# Mutations in a minibinder against a DUF6894 protein

The target was a DUF6894 domain-containing protein from the Rhizobium/Agrobacterium group. Its site spanned helix, strand and loop residues, combining hydrophobic side chains with many acidic ones. An 89-residue minibinder met this surface mainly through its second and third helices.

Target sequence: MVKYFLNVDLKDGFIPDTEGLDFLNLERATAEVISGMRDIIVEHIQQGETLALRAISITDDAGHLISIVTLADAVNGFLPGIKVSGLG

Starting binder sequence: NRNGRKYIIYLVIGGKLKEVFNINDFLPELDLSEEDLENYQIFPFILLRGFQRALAEQGYSEEEIEKRIREKAKKIREQILRYLKKKSQ

Modelled complex:
């Protein structure tokens, strides 16, 4: 198990995760982040609300940035037959 | 309409929908706008959902998962309160 920190990057703020979560590896952590972001996206579409979430930044115990999962990353492949271009 | 229910986080545990976090509980202590409530529910959702799924992968029983989720929710509440108090300075 590896401890990763899921820091939430919002339009008006950044909330650091100070405790972290244990995952088997980075692939599992990334998969869970994408899955959670997709649920948030669906909810905001259904409510007709703006979405403040920009990304989730995954860091390790030392505070090193390991990965950033953006909204574009979460949307790609979420809607079959519709493509979201993430030129980044 | 006072349907602040959208600021309540539910998870399916043991086949039942259970409330695990309510951002409205901060209103008495903090003067939060509707936008703040919408924004700050995202953090507990991501963390608690991820925690539940991680525990399920580790083979914990549904009863133990619920217990640990409720303990984690208390810690997340403390994290959010500390963050919001700093932000207001």
């Amino acid at each position: 198990m590896v401890k990763y920190f899921l820091n939430v990057d919002l339009k008006d703020g950044f909330i650091p995760d100070t405790e972290g979560l244990d995952f088997l590896n980075l692939e599992r952590a990334t998969a869970e982040v994408i899955s959670g972001m997709r649920d948030i996206i669906v909810e905001h579409i259904q409510q007709g609300e703006t979405l403040a979430l920009r990304a989730i930044s995954i860091t390790d115990d030392a505070g090193h940035l390991i990965s950033i999962v953006t909204l574009a990353d979460a949307v790609n492949g979420f809607l079959p037959g519709i493509k979201v271009s993430g030129l980044g | 309409n006072r349907n602040g229910r959208k600021y309540i986080i539910y998870l399916v545990i043991g086949g039942k929908l259970k409330e695990v976090f309510n951002i409205n509980d901060f209103l008495p202590e903090l003067d939060l706008s509707e936008e703040d409530l919408e924004n700050y529910q995202i953090f507990p959702f991501i963390l608690l959902r991820g925690f539940q799924r991680a525990l399920a992968e580790q083979g914990y029983s549904e009863e133990e998962i619920e217990k640990r989720i409720r303990e984690k929710a208390k810690k997340i509440r403390e994290q959010i309160l500390r963050y919001l108090k700093k932000k207001s300075q």

All structures and outcomes here were predicted by computation, and none was measured. Each variant was compared with the parent sequence, the best design up to that point, and its mutations were carried forward only where stated.

## L47Q

Leu47, in the binder's second helix, lay against target Leu6, Asp17 and Leu21. With glutamine there, the modelled interface improved, and the variant became the parent sequence. Gln47 hydrogen-bonded to Asp17 and the Leu6 backbone, suggesting that an amide suited these polar groups better than a hydrocarbon did. Binder Ile80 also gained contact with target Ile15.

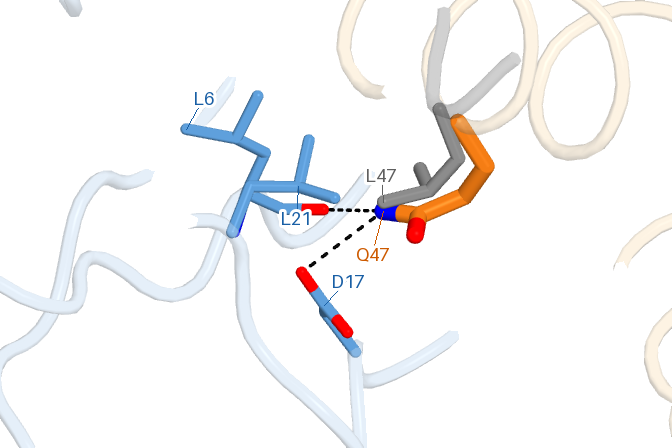
L47Q is shown with target Leu6, Asp17 and Leu21, with the old side chain gray, the new one orange and target residues blue. In every panel, a dashed line is a polar contact in that particular model; the text follows the consensus of the predictions, so the two can differ.

## K87L

Lys87, in the binder's third helix, only grazed target Asp12. Replacing it with leucine left predicted binding unchanged. Leu87 made no lasting target contact, so the lysine had probably contributed little in this parent sequence.

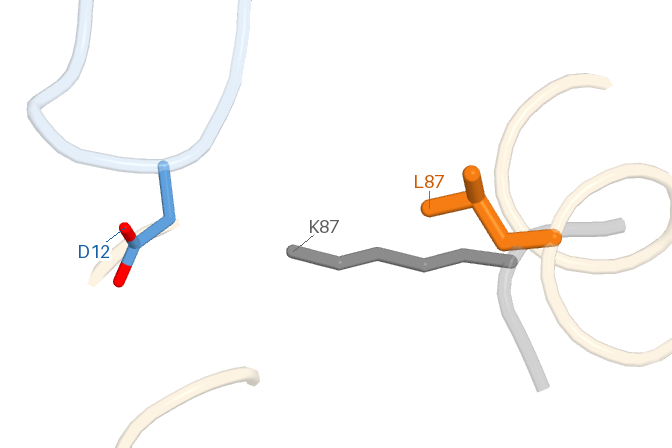
K87L is shown beside target Asp12.

## F43Y

Phe43, in the binder's second helix, rested against target Val8, Ile15, Pro16 and Asp17. Tyrosine was predicted to be harmless. Its ring kept the same neighbours, which likely explained the tolerance, while a new hydrogen bond to the Pro16 backbone brought no evident benefit.

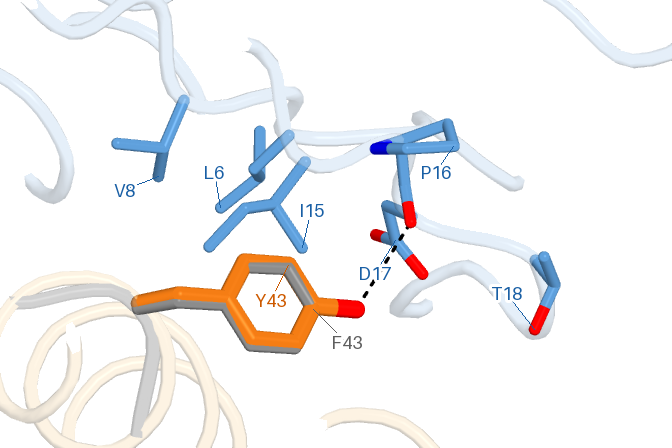
F43Y is shown among target Val8, Ile15, Pro16 and Asp17.

## Q47I+F51V

Binder Gln47 hydrogen-bonded to target Asp17 and the Leu6 backbone, while Phe51, a helical turn away, touched target Leu21. The double mutant was predicted to bind far worse. It could not be placed reliably on the target, leaving no new contacts to interpret. Isoleucine lacks the amide, valine has less reach than phenylalanine, and both are β-branched, which can disfavor a helix. Either mutation could have been responsible.

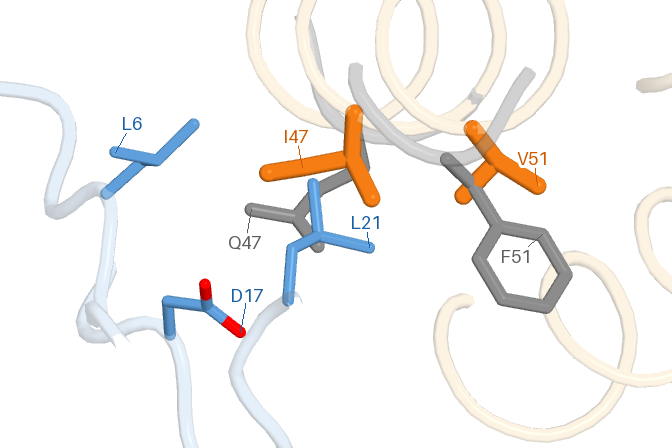
Q47I+F51V is shown with target Leu6, Asp17 and Leu21.

## F45S

Phe45, in the binder's second helix, covered Gly36, Asp39 and Ile40 on the target's helix. Computed binding went down with serine. Ser45 only brushed Ile40, and binder Arg49 lost its hydrogen bond to target Ser35, though it gained a salt bridge to target Glu43. Serine was probably too small to cover the surface beside the glycine.

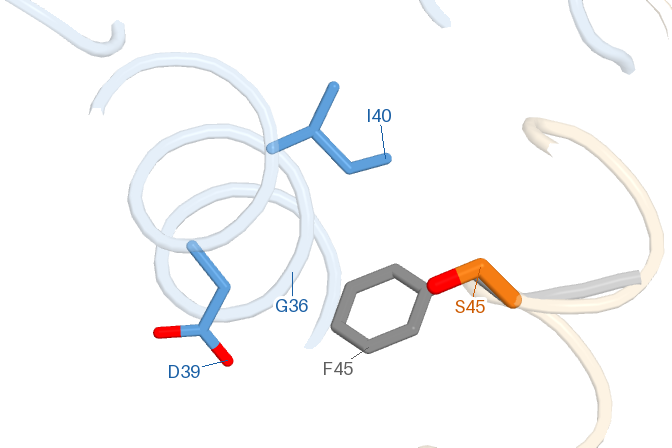
F45S is shown against target Gly36, Asp39 and Ile40.

## K75R

Lys75, in the binder's third helix, formed a salt bridge with Glu19 in a target loop. Arginine was predicted to be helpful and was carried forward. It kept the salt bridge and also lay against Glu19, suggesting that its longer side chain and flat guanidinium group added close contact to the charge pairing.

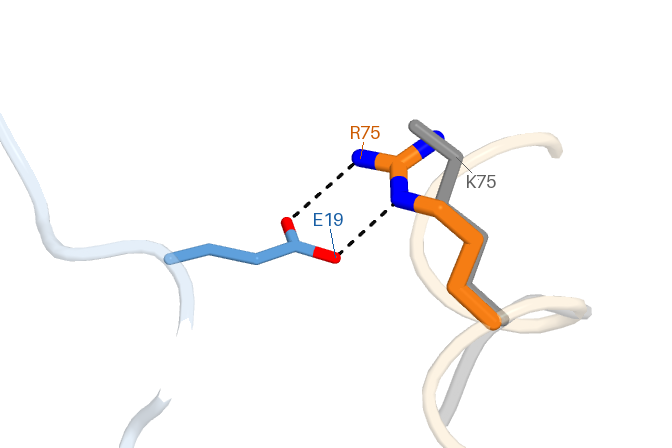
K75R is shown beside target Glu19.

## N39D

Asn39, in the binder's second helix, had marginal contact with target Leu10 and Ala52. Predicted binding was unchanged by aspartate. Asp39 sat against Ala52, and its similar size apparently let it fit despite the added charge.

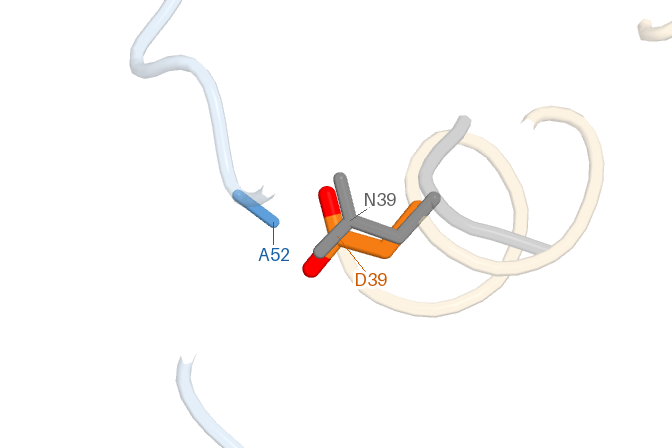
N39D is shown next to target Ala52.

## F45Y

The ring of binder Phe45 lay across target Gly36, Asp39 and Ile40. With tyrosine, computed binding held steady. Tyr45 stayed against Asp39 and Ile40 and hydrogen-bonded to Asp39. Taken with the serine result, this suggested that the ring's bulk mattered more than a hydroxyl.

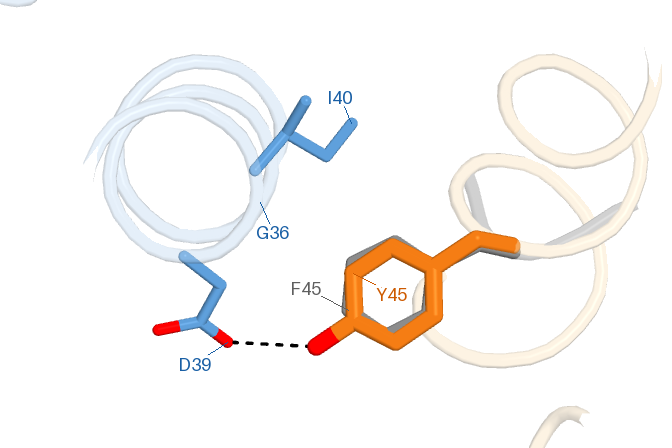
F45Y is shown with target Gly36, Asp39 and Ile40.

## F43M+Y83I

Binder Phe43 contacted target Val8, Ile15, Pro16 and Asp17. Tyr83, in the binder's third helix, touched Ile15 and hydrogen-bonded to the target's Phe14 backbone. When both were mutated, the modelled interface deteriorated. Met43 kept only Val8 and Ile15, while Ile83 lost the hydrogen bond and scarcely reached Ile15. Thinner coverage of this stretch was the likely cause, but the mutations' shares could not be separated.

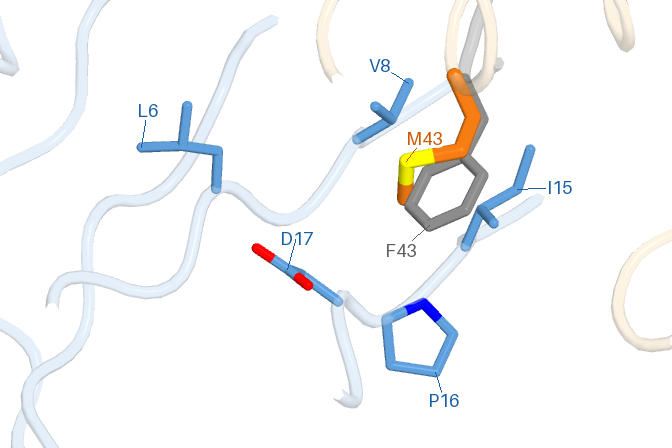
F43M is shown among target Val8, Ile15, Pro16 and Asp17.

## R49L+K87A

Arg49, in the binder's second helix, formed salt bridges with target Glu32 and Asp39 and a hydrogen bond with Ser35. Binder Lys87 paired with target Asp12 in this parent sequence. Together, the mutations greatly reduced predicted binding. Leu49 only skimmed target Gly36 and Asp39, Ala87 had no stable partner, and binder Tyr83 lost its hold on target Phe14 and Ile15. Since K87L had been tolerated, losing the arginine was the likelier cause, although this variant did not isolate it.

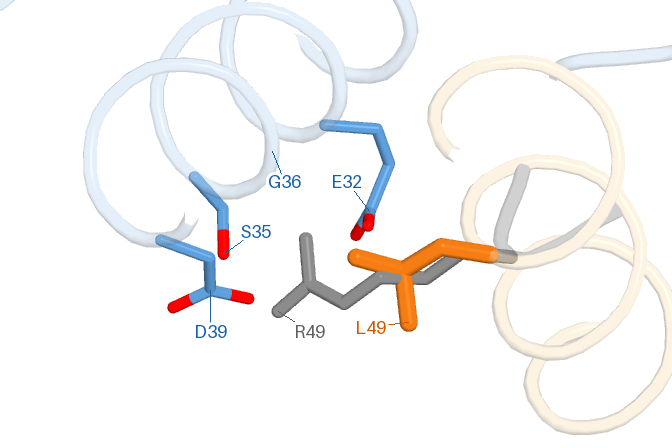
R49L is shown with target Glu32, Ser35, Gly36 and Asp39.

## E35Q+E38S

Early in the binder's second helix, Glu35 lightly touched target Thr50, while Glu38 hydrogen-bonded to target His44 but sat close to the like charge of target Glu49. This variant was predicted to bind better and became the parent sequence. Gln35 hydrogen-bonded to the Thr50 backbone, Ser38 to His44 and Glu49, and binder Tyr7 to Glu49. Exchanging charge repulsion for hydrogen bonds plausibly explained the gain, though neither mutation was tested alone.

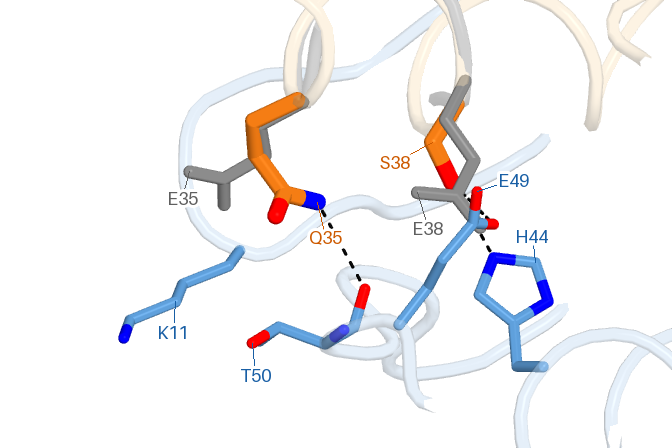
E35Q+E38S is shown with target His44, Glu49 and Thr50.

## I80V

Ile80, in the binder's third helix, leaned on target Ile15. Shortening it to valine was predicted to be harmless. Val80 had no persistent target contact, perhaps a minor loss because binder Tyr40, Phe43 and Tyr83 also surrounded Ile15.

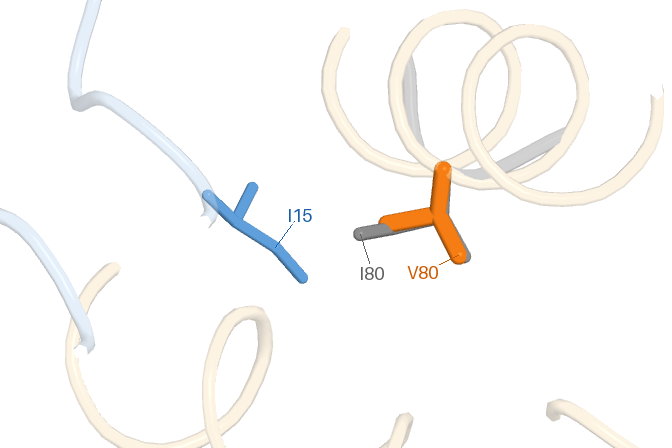
I80V is shown beside target Ile15.

## R49F

Binder Arg49 bridged target Glu32 and Asp39, hydrogen-bonded to Ser35 and ran along Ser35 and Gly36. Phenylalanine was predicted to be harmful. Its ring still lay on Ser35 and Gly36, but the polar interactions disappeared, as did the hydrogen bond from the binder's Gly50 backbone to Glu32. Bulk apparently could not replace a positive charge between these acids.

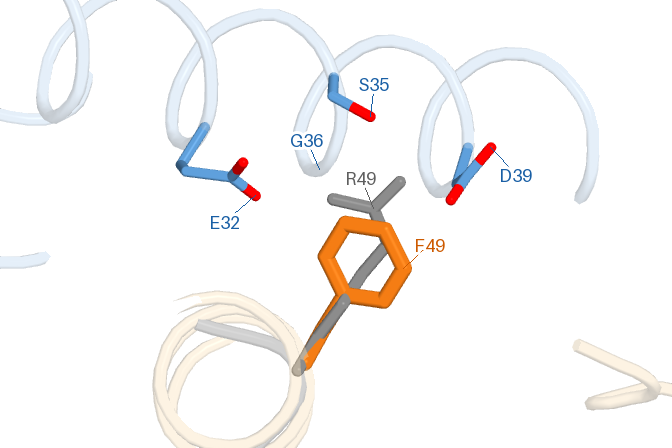
R49F is shown against target Glu32, Ser35, Gly36 and Asp39.

## R75Y

Binder Arg75 lay against target Glu19 and formed a salt bridge with it. Computed binding went down sharply with tyrosine. Tyr75 still touched Glu19 and hydrogen-bonded to target Thr18, but these contacts seemingly could not make up for the missing charge.

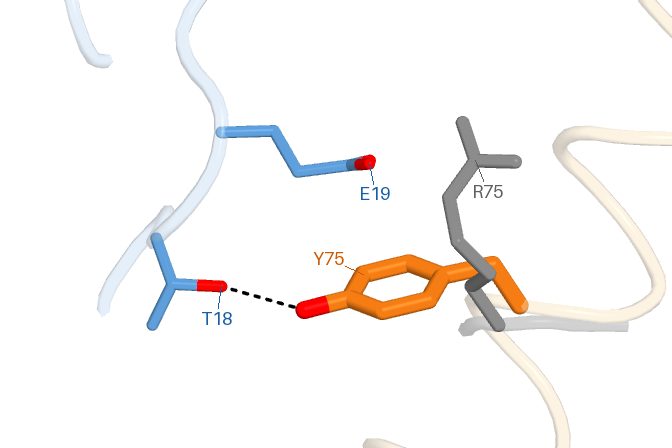
R75Y is shown with target Thr18 and Glu19.

## R75H

Histidine next replaced binder Arg75, the salt-bridge partner of target Glu19. The modelled interface deteriorated. His75 offered Glu19 only a hydrogen bond, as might be expected of a shorter, mostly neutral side chain. The contacts did not explain why it cost less than tyrosine.

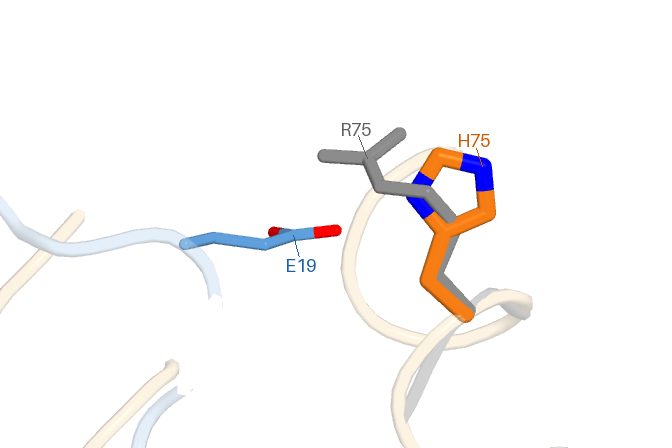
R75H is shown next to target Glu19.

## R75K

This mutation returned binder Arg75, which both touched and charge-paired with target Glu19, to the original lysine. Predicted binding was reduced. Lys75 kept the salt bridge without the additional packing, mirroring K75R and suggesting that shape mattered alongside charge.

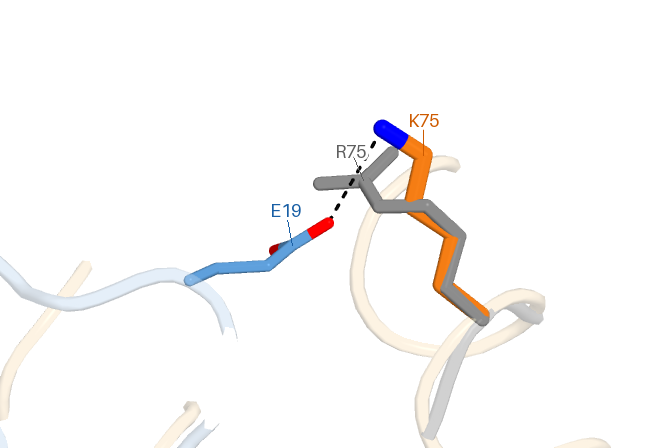
R75K is shown with target Glu19.

## F43V

Binder Phe43 spanned target Val8, Ile15, Pro16 and Asp17. The valine variant was predicted to bind far worse. Val43 reached only Val8 and Ile15, binder Gln47 lost its hydrogen bond to Asp17, and binder Ile42 lost contact with target Leu10. The ring probably both filled this space and helped seat its neighbours.

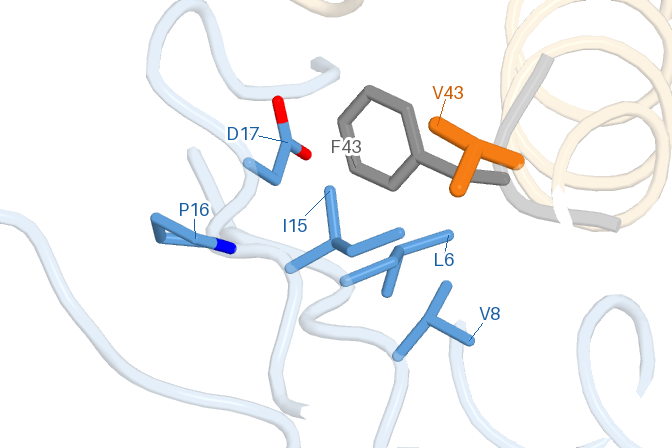
F43V is shown among target Val8, Ile15, Pro16 and Asp17.

## I13R+N39D

Ile13, in the binder's first strand, had no consistent target contact, while binder Asn39 rested on target Ala52. The pair of mutations was predicted to be very harmful. Arg13 found no target partner and Asp39 stayed on Ala52, but the binder shifted, separating its Lys6 and Tyr7 from target Glu49 and breaking its Ser38 hydrogen bond to target His44. Because N39D alone had been tolerated in an earlier parent sequence, Arg13 may have disturbed the binder's own fold, though a joint effect remained possible.

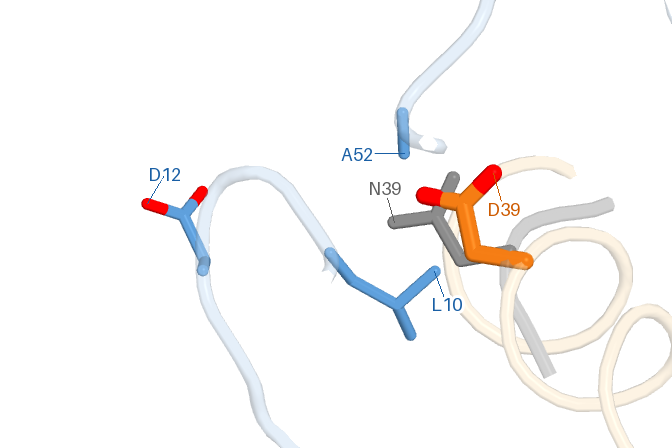
N39D is shown with target Leu10, Asp12 and Ala52.

## The final design: E35Q+E38S+L47Q+K75R

The best design was the parent sequence established by E35Q+E38S. It was predicted to bind far better than the starting design, and its interface was modelled with confidence.

Final binder sequence: NRNGRKYIIYLVIGGKLKEVFNINDFLPELDLSEQDLSNYQIFPFIQLRGFQRALAEQGYSEEEIEKRIREKAKRIREQILRYLKKKSQ

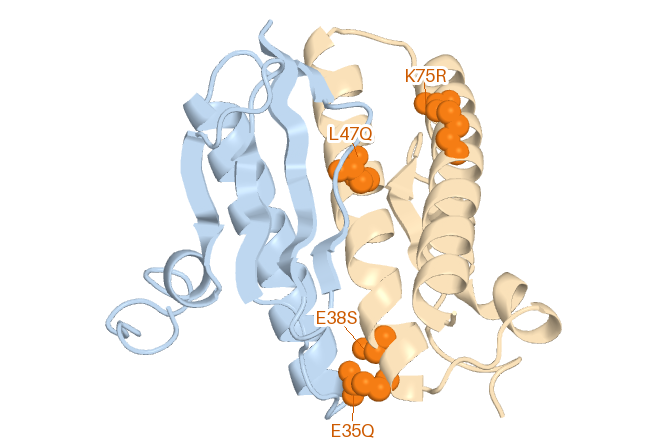
The final complex is shown with the target pale blue, the binder pale orange and side chains that differ from the start as orange spheres.

## What this target wants from a binder

The predictions favored a hydrophobic centre on the binder's second helix, with aromatic rings at positions 43 and 45, where phenylalanine and tyrosine served about equally. Binder Tyr40, Ile42 and Ile46 extended this surface but were never varied, and Phe51 and Tyr83 were changed only alongside other residues.

Around that centre, the predictions favored arginine at binder position 49, between target Glu32 and Asp39, and at position 75, against target Glu19. They also favored neutral hydrogen-bonding side chains: glutamine at 47, facing target Asp17 and the Leu6 backbone, and glutamine at 35 together with serine at 38, near target Glu49 and Thr50. Binder positions 39, 80 and 87 each tolerated the single mutation tried.

The modelling argued against shrinking the central rings, replacing either arginine or leaving acidic side chains near target Glu49. More tentatively, it warned against putting a charge at binder position 13, even though that residue lay outside the interface.